How does a binder hold on to a surface that mixes oily side chains with charged ones? Burying nonpolar groups is usually favorable, but every charge or backbone amide taken out of water needs a new partner. That is the problem at this site on an archaeal winged helix-turn-helix domain-containing protein, where leucines and isoleucines lie among lysines and acidic residues.

The target sequence is: MCEERKNNIGCCEEPPTENIKKLRKIAKALHCKKRWEIIGIIGTGTATTSQIKNQLQKQQEITQSSLYYHLSQLKKSGIIEVQNYKEKGQGAPEKNWKLTTQKIEIDLLKQNKKNKEKTK

The binder is a nanobody, and the first parent sequence is: EVQLVESGGGVVQPGGSLRLSCAASGFTFSDYYMYWYRQAAGIERELIASINRYGSTYYVDSVKGRFTISRDNSENTMYLQMNSLRAEDTGLYYCASQESGMITLVNNNPEYWGQGTLVTVSS

Predicted structure:
């Protein structure tokens, strides 16, 4: 992370590119132990919100609002998505979550393309 | 403008082989992650294989060892060699592409899709 007090020529003098913004969003989502646990609970299959809550509570209490916040952060970063809704007896259907990917690839040698050339 | 055109589908006996092609235009092919998906009747479209810009590949377990994805950046074409075909391989096969940036969420909403080519494996 660049330090603000040293705004000399370097990475902190220009606004972040879309790729850097994407990296920061993903890094923030993955910086939390709880969110890594959620990813593991979903795994290569699916898990409903209730299933995720039940698994997390085996180690530590989690409020409903805290769980929703974590799921929102993972969804906003693109790491999880709602696959479908599952019936839960008499209640409203609940979200059934899946990973969008098992692999995030960072290409250190790729030059960032900022502009798309438009065809005439 | 951007086009992905699949070809090579057809009817084949179990145990047979087919080679699918995906001809790409309208983007810099060598900068893109390329994917093969398939859709059987009544099932959601599923990823079966992918290949990054450097030729590194991924396969789902059900096709690993039987299918080979490859790309020819000079011809802007991706291929899927399908061997030892089974009835469960029947479906509509789609080519898809995703810009490979500095950060890629692999298989996360590919930008472009072909129309599909039908593969039927029947005795």

Residues are numbered sequentially along each chain, without an antibody numbering scheme, and CDR1, CDR2 and CDR3 are the nanobody's binding loops. Every structure and outcome here is computed, and none comes from a laboratory measurement.

What happens with Y33W/R53Y, which enlarges an aromatic ring in the binder's CDR1 and replaces a positive charge in CDR2 with tyrosine?

Prediction: The variant comes out behind in the calculation. Neither it nor the parent sequence can be placed reliably on the target, so contacts cannot explain the difference.

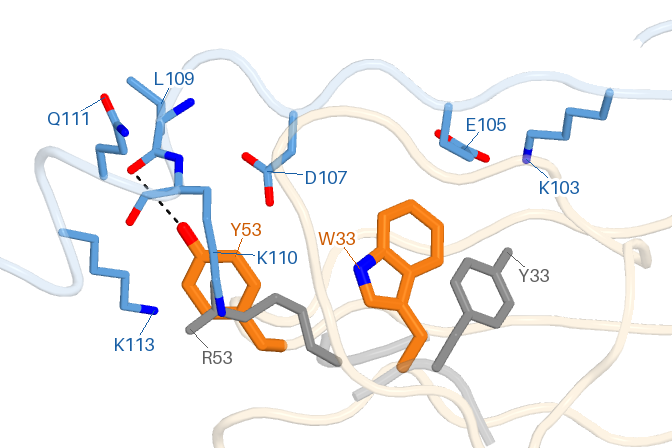
Y33W/R53Y is shown near target K103, E105, D107 and K110, with old side chains gray, new ones orange and target residues blue. Here and below, any dashes link polar atoms that lie close in one sampled model; the text follows the consensus of the predictions, so the two can differ.

How does D31S/Y112F fare, removing a negative charge from CDR1 and a hydroxyl from CDR3?

Prediction: It underperforms in silico. The binding geometry remains uncertain, leaving no structural explanation, and the parent sequence stays.

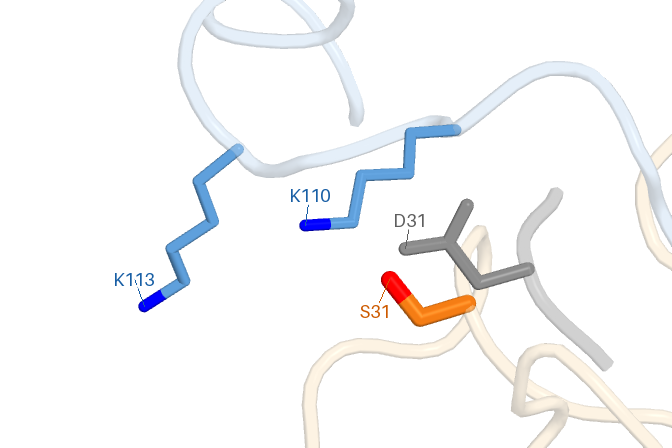
Binder mutation D31S is shown with target K110 and K113.

What does T104N do, exchanging a branched alcohol in CDR3 for an amide?

Prediction: The predicted effect is negative. Threonine generally suits an extended backbone better than asparagine does, but without a dependable model of either complex, that reason is only a guess.

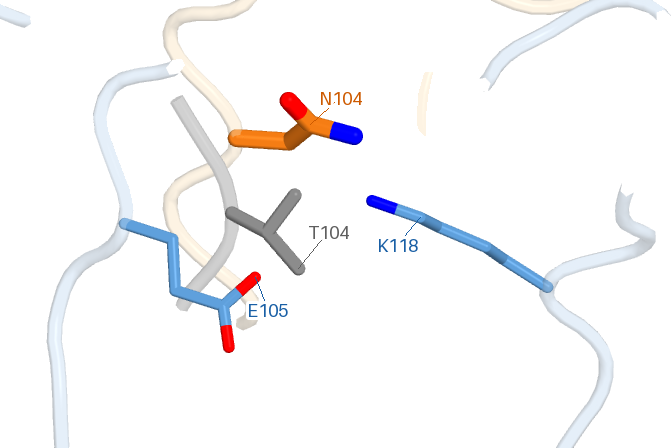
Binder mutation T104N appears beside target E105 and K118.

What about Y54R/I103V, which adds a positive charge to CDR2 and shortens a nonpolar side chain in CDR3?

Prediction: Predicted affinity increases, and this becomes the parent sequence. A credible complex now emerges. Binder R54 forms a salt bridge with target D107, while binder V103 rests against target helix residues K22 and L23 and makes a backbone hydrogen bond to K22. Arginine complements an acid as tyrosine cannot, and valine may fit the helix more easily than isoleucine. Since they arrive together, neither can take the credit alone.

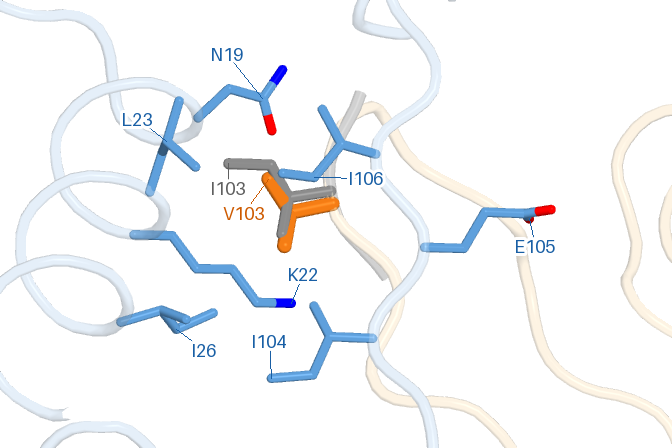
Binder mutation I103V is shown among target K22, L23, I26 and I104.

What follows from R54D/M102D, placing aspartates in CDR2 and CDR3?

Prediction: The pair is predicted to be harmful. In the parent sequence, binder R54 pairs with target D107, while binder M102 touches target N19 and bonds backbone to backbone with D107. The variant has no well-defined placement. Repulsion from the target's aspartate is a plausible cause at either position.

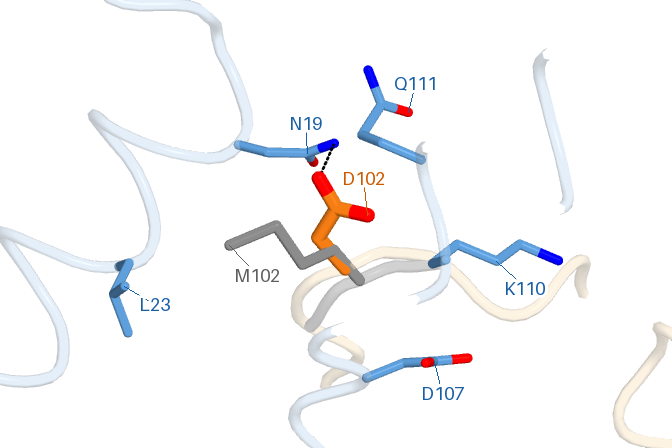
Binder mutation M102D is drawn with target N19, L23 and D107.

How does CDR3 respond to S100G/V106P, which loosens its backbone at one point and constrains it at another?

Prediction: Predicted affinity decreases sharply. Binder S100 ordinarily makes a backbone hydrogen bond to target K110. Binder V106 makes backbone hydrogen bonds to target T101 and K103 and also leans on K103. No reliable arrangement survives the mutations. Proline lacks an amide hydrogen and could disrupt that pairing, although glycine's flexibility may also contribute.

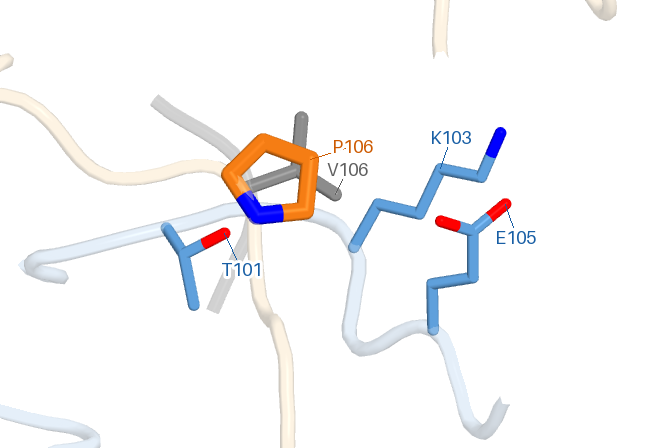
V106P is overlaid on the parent sequence's pose, beside target T101, K103 and E105.

What if R54G/L105R takes an arginine out of CDR2 and puts one into CDR3?

Prediction: The variant falls far behind in the prediction, and its position on the target becomes uncertain. Glycine cannot form binder R54's salt bridge with target D107. Binder L105 nestles against target G78, T101 and I104, an uncharged patch that probably offers arginine little compensation for leaving water. Either loss could matter.

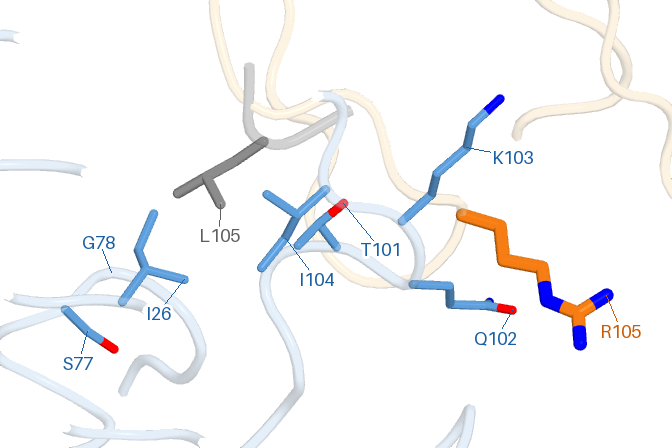
L105R is superimposed on the parent sequence's pose, near target I26, G78, T101 and I104.

Where does M102L/N108A lead, bringing a branched hydrocarbon and a small methyl side chain into CDR3?

Prediction: It outperforms the parent sequence in silico, and both mutations are carried forward. Binder L102 keeps methionine's contact with target N19 and backbone bond with D107, and also reaches L23. Binder A108 settles against target T100, where asparagine only grazes T100 and G78. Binder V103 and L105 both gain contact with target I26. Closer nonpolar packing along the loop is a likely explanation, though the mutations' shares cannot be separated.

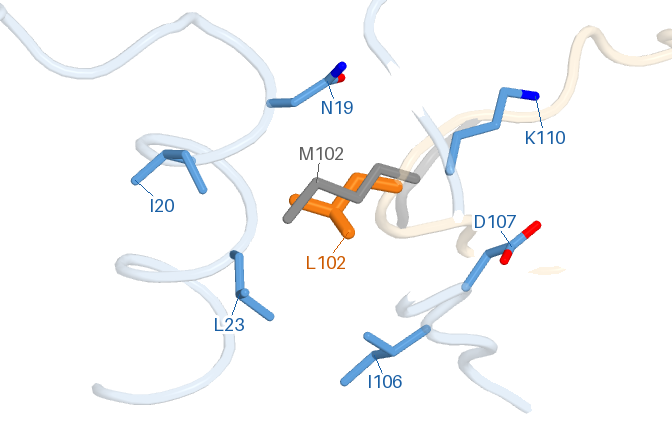
Binder mutation M102L is shown with target N19, I20, L23 and D107.

What comes of Y33R/L105P, with arginine in CDR1 and proline in CDR3?

Prediction: The predicted effect is strongly negative. Binder Y33 lies against target E105 and hydrogen bonds to it, while binder L105 now touches target K22, I26, G78, T101 and I104. The variant cannot be positioned with confidence. Arginine could in principle pair with the glutamate, but it gives up the ring, and proline probably cannot fill leucine's space.

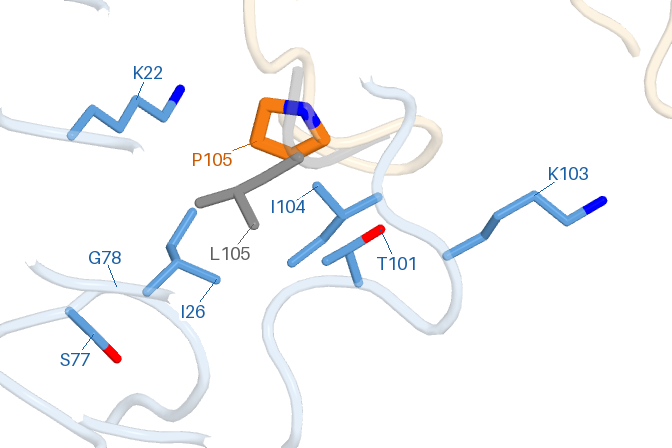
Binder mutation L105P appears among target K22, I26, G78, T101 and I104.

How about R53K/V106T, which preserves a charge in CDR2 and a shape in CDR3?

Prediction: Predicted affinity drops steeply. Binder R53 forms a salt bridge with target D107 while sitting near the like charge of K110, and binder V106 lies against target K103. The variant yields no trustworthy complex. Lysine may miss arginine's bonding geometry, or threonine's hydroxyl may be unwelcome where valine has a methyl group.

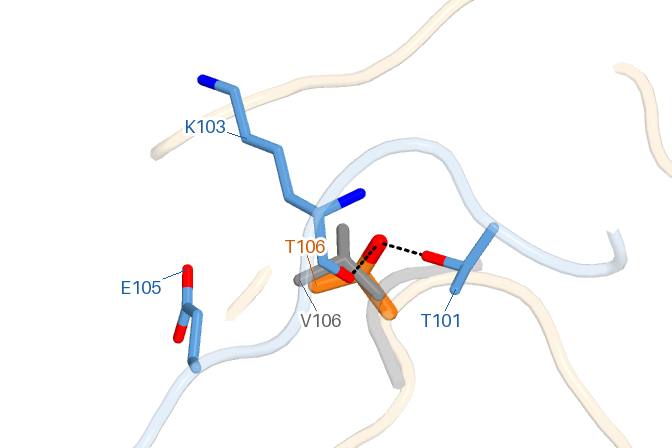
Binder mutation V106T is drawn beside target T101, K103 and E105.

What is the effect of Y58D, swapping an aromatic ring in CDR2 for a short acid?

Prediction: It is predicted to be helpful and joins the parent sequence. Binder Y58 only brushes target Q102, and D58 only brushes target K103. Attraction to that lysine is possible, but such marginal contacts do not really explain the gain.

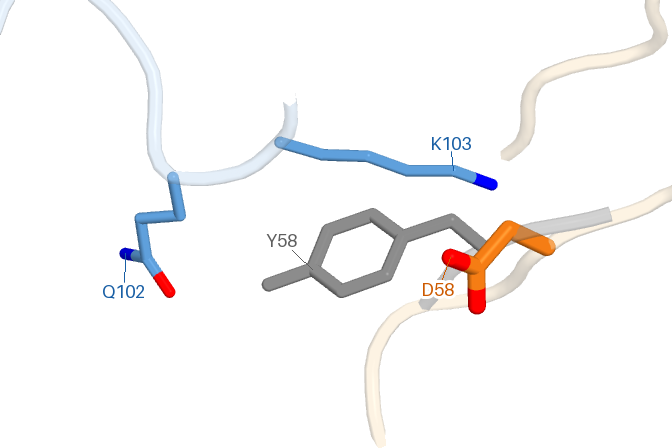
Binder mutation Y58D is shown near target Q102 and K103.

What happens when V106K alone puts a long, positive side chain into CDR3?

Prediction: The variant underperforms by a wide margin in silico. Valine's backbone bonds to target T101 and K103 give way to an unresolved interface. Lysine can make the same backbone bonds, so the side chain seems responsible, perhaps through repulsion from target K103 or the loss of compact packing against it.

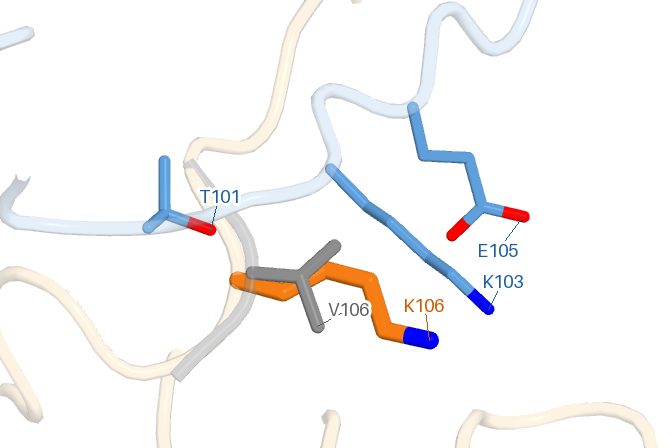
Binder mutation V106K appears with target T101, K103 and E105.

How does N52P/L105A compare, with proline in CDR2 and a shortened side chain in CDR3?

Prediction: It comes out far behind in the calculation, with no convincing binding geometry. Proline lacks the amide side chain of binder N52, which hydrogen bonds to target E105. Alanine is probably too short to cover target I26, G78, T101 and I104 as binder L105 does. A need for leucine's nonpolar bulk would fit the arginine, proline and alanine results, although each includes a second mutation.

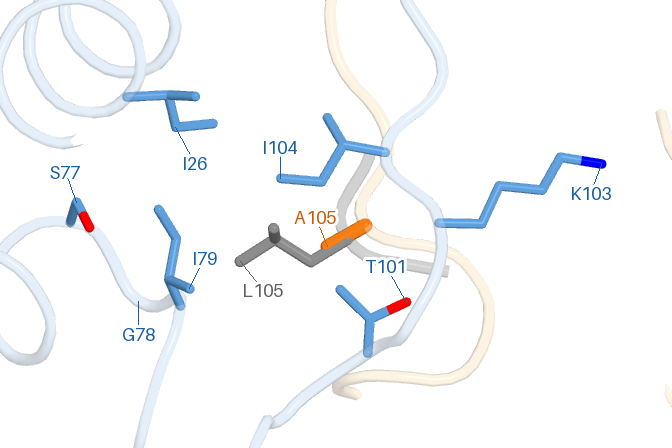
Binder mutation L105A is shown among target I26, G78, T101 and I104.

And V106A, which keeps this CDR3 position nonpolar while making it smaller?

Prediction: It is predicted to be very harmful. The modelled arrangement, with binder V106 held along target T101 and K103, is no longer dependable. Alanine adds no charge and retains its amide hydrogen, so neither repulsion nor a missing donor explains every replacement here. Valine's branched, nonpolar, strand-favoring character offers a reading consistent with proline, threonine, lysine and alanine alike.

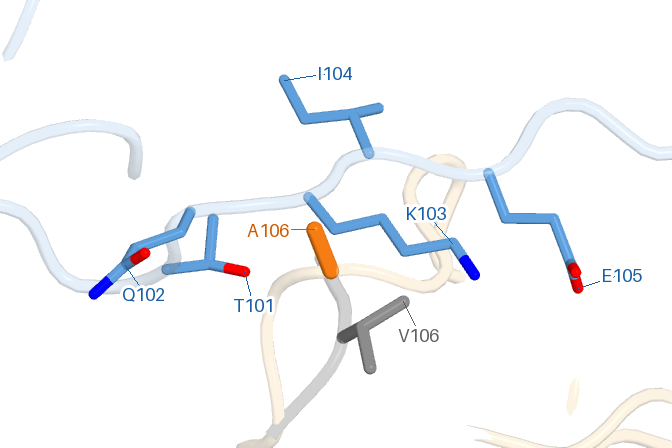
V106A is laid onto the parent sequence's pose, alongside target T101, K103 and E105.

What does G101T/L102D do, placing polar side chains next to each other in CDR3?

Prediction: Predicted affinity decreases greatly, and the parent sequence stands. Binder T101, like glycine, only skims the target. Binder D102 keeps the backbone bond with target D107, hydrogen bonds to N19 and Q111, and touches K110, but gives up leucine's packing against N19, I20 and L23. Binder V103 gains a backbone bond to target K22 and loses I26. The new polar contacts apparently do not repay the lost nonpolar ones, though threonine may also restrict the loop.

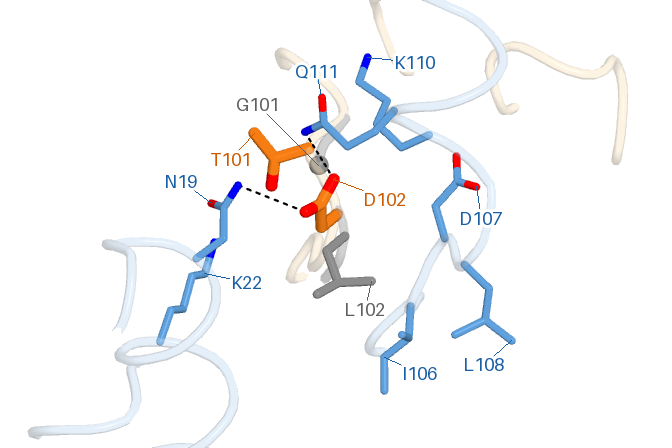
G101T/L102D is drawn with target N19, K22, D107, K110 and Q111.

The best design overall carries Y54R/Y58D/M102L/I103V/N108A. It comes out far ahead of the start in the prediction, with moderate confidence in its modelled interface.

Its sequence is: EVQLVESGGGVVQPGGSLRLSCAASGFTFSDYYMYWYRQAAGIERELIASINRRGSTDYVDSVKGRFTISRDNSENTMYLQMNSLRAEDTGLYYCASQESGLVTLVNANPEYWGQGTLVTVSS

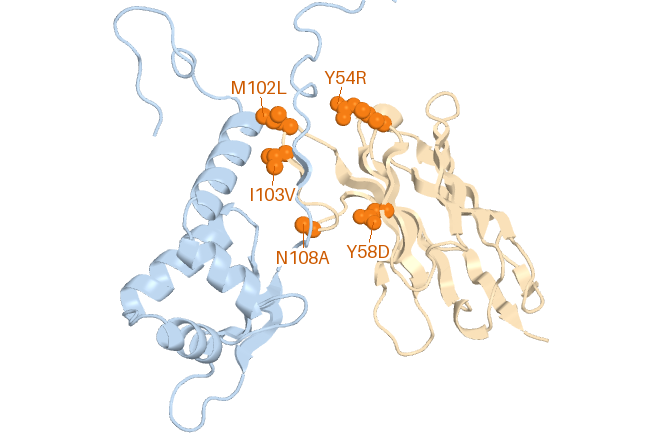
The whole final complex shows the target in pale blue, the binder in pale orange, and side chains that differ from the start as orange spheres.

So what does this target want? The predictions favor an extended CDR3 in which binder L102, T104 and V106 pair backbone to backbone with target D107, E105 and K103. Nonpolar side chains support that pairing: binder L102 and V103 against the helix around target L23, binder L105 against target I26 and I104, and a small A108 on target T100. Single mutations make the case for valine at binder position 106 especially clear, and also favor threonine over asparagine at 104.

Around this core, the favored design supplies polar partners. Binder R53 and R54 meet target D107, binder Y33 and N52 meet target E105, and binder D31 and S100 meet target K110. Aspartate is preferred to tyrosine at binder position 58, for unclear reasons. Although much of the evidence comes from paired mutations, the predictions argue against acids facing target D107, prolines in the paired stretch of CDR3, and charged or undersized replacements for its leucines and V106.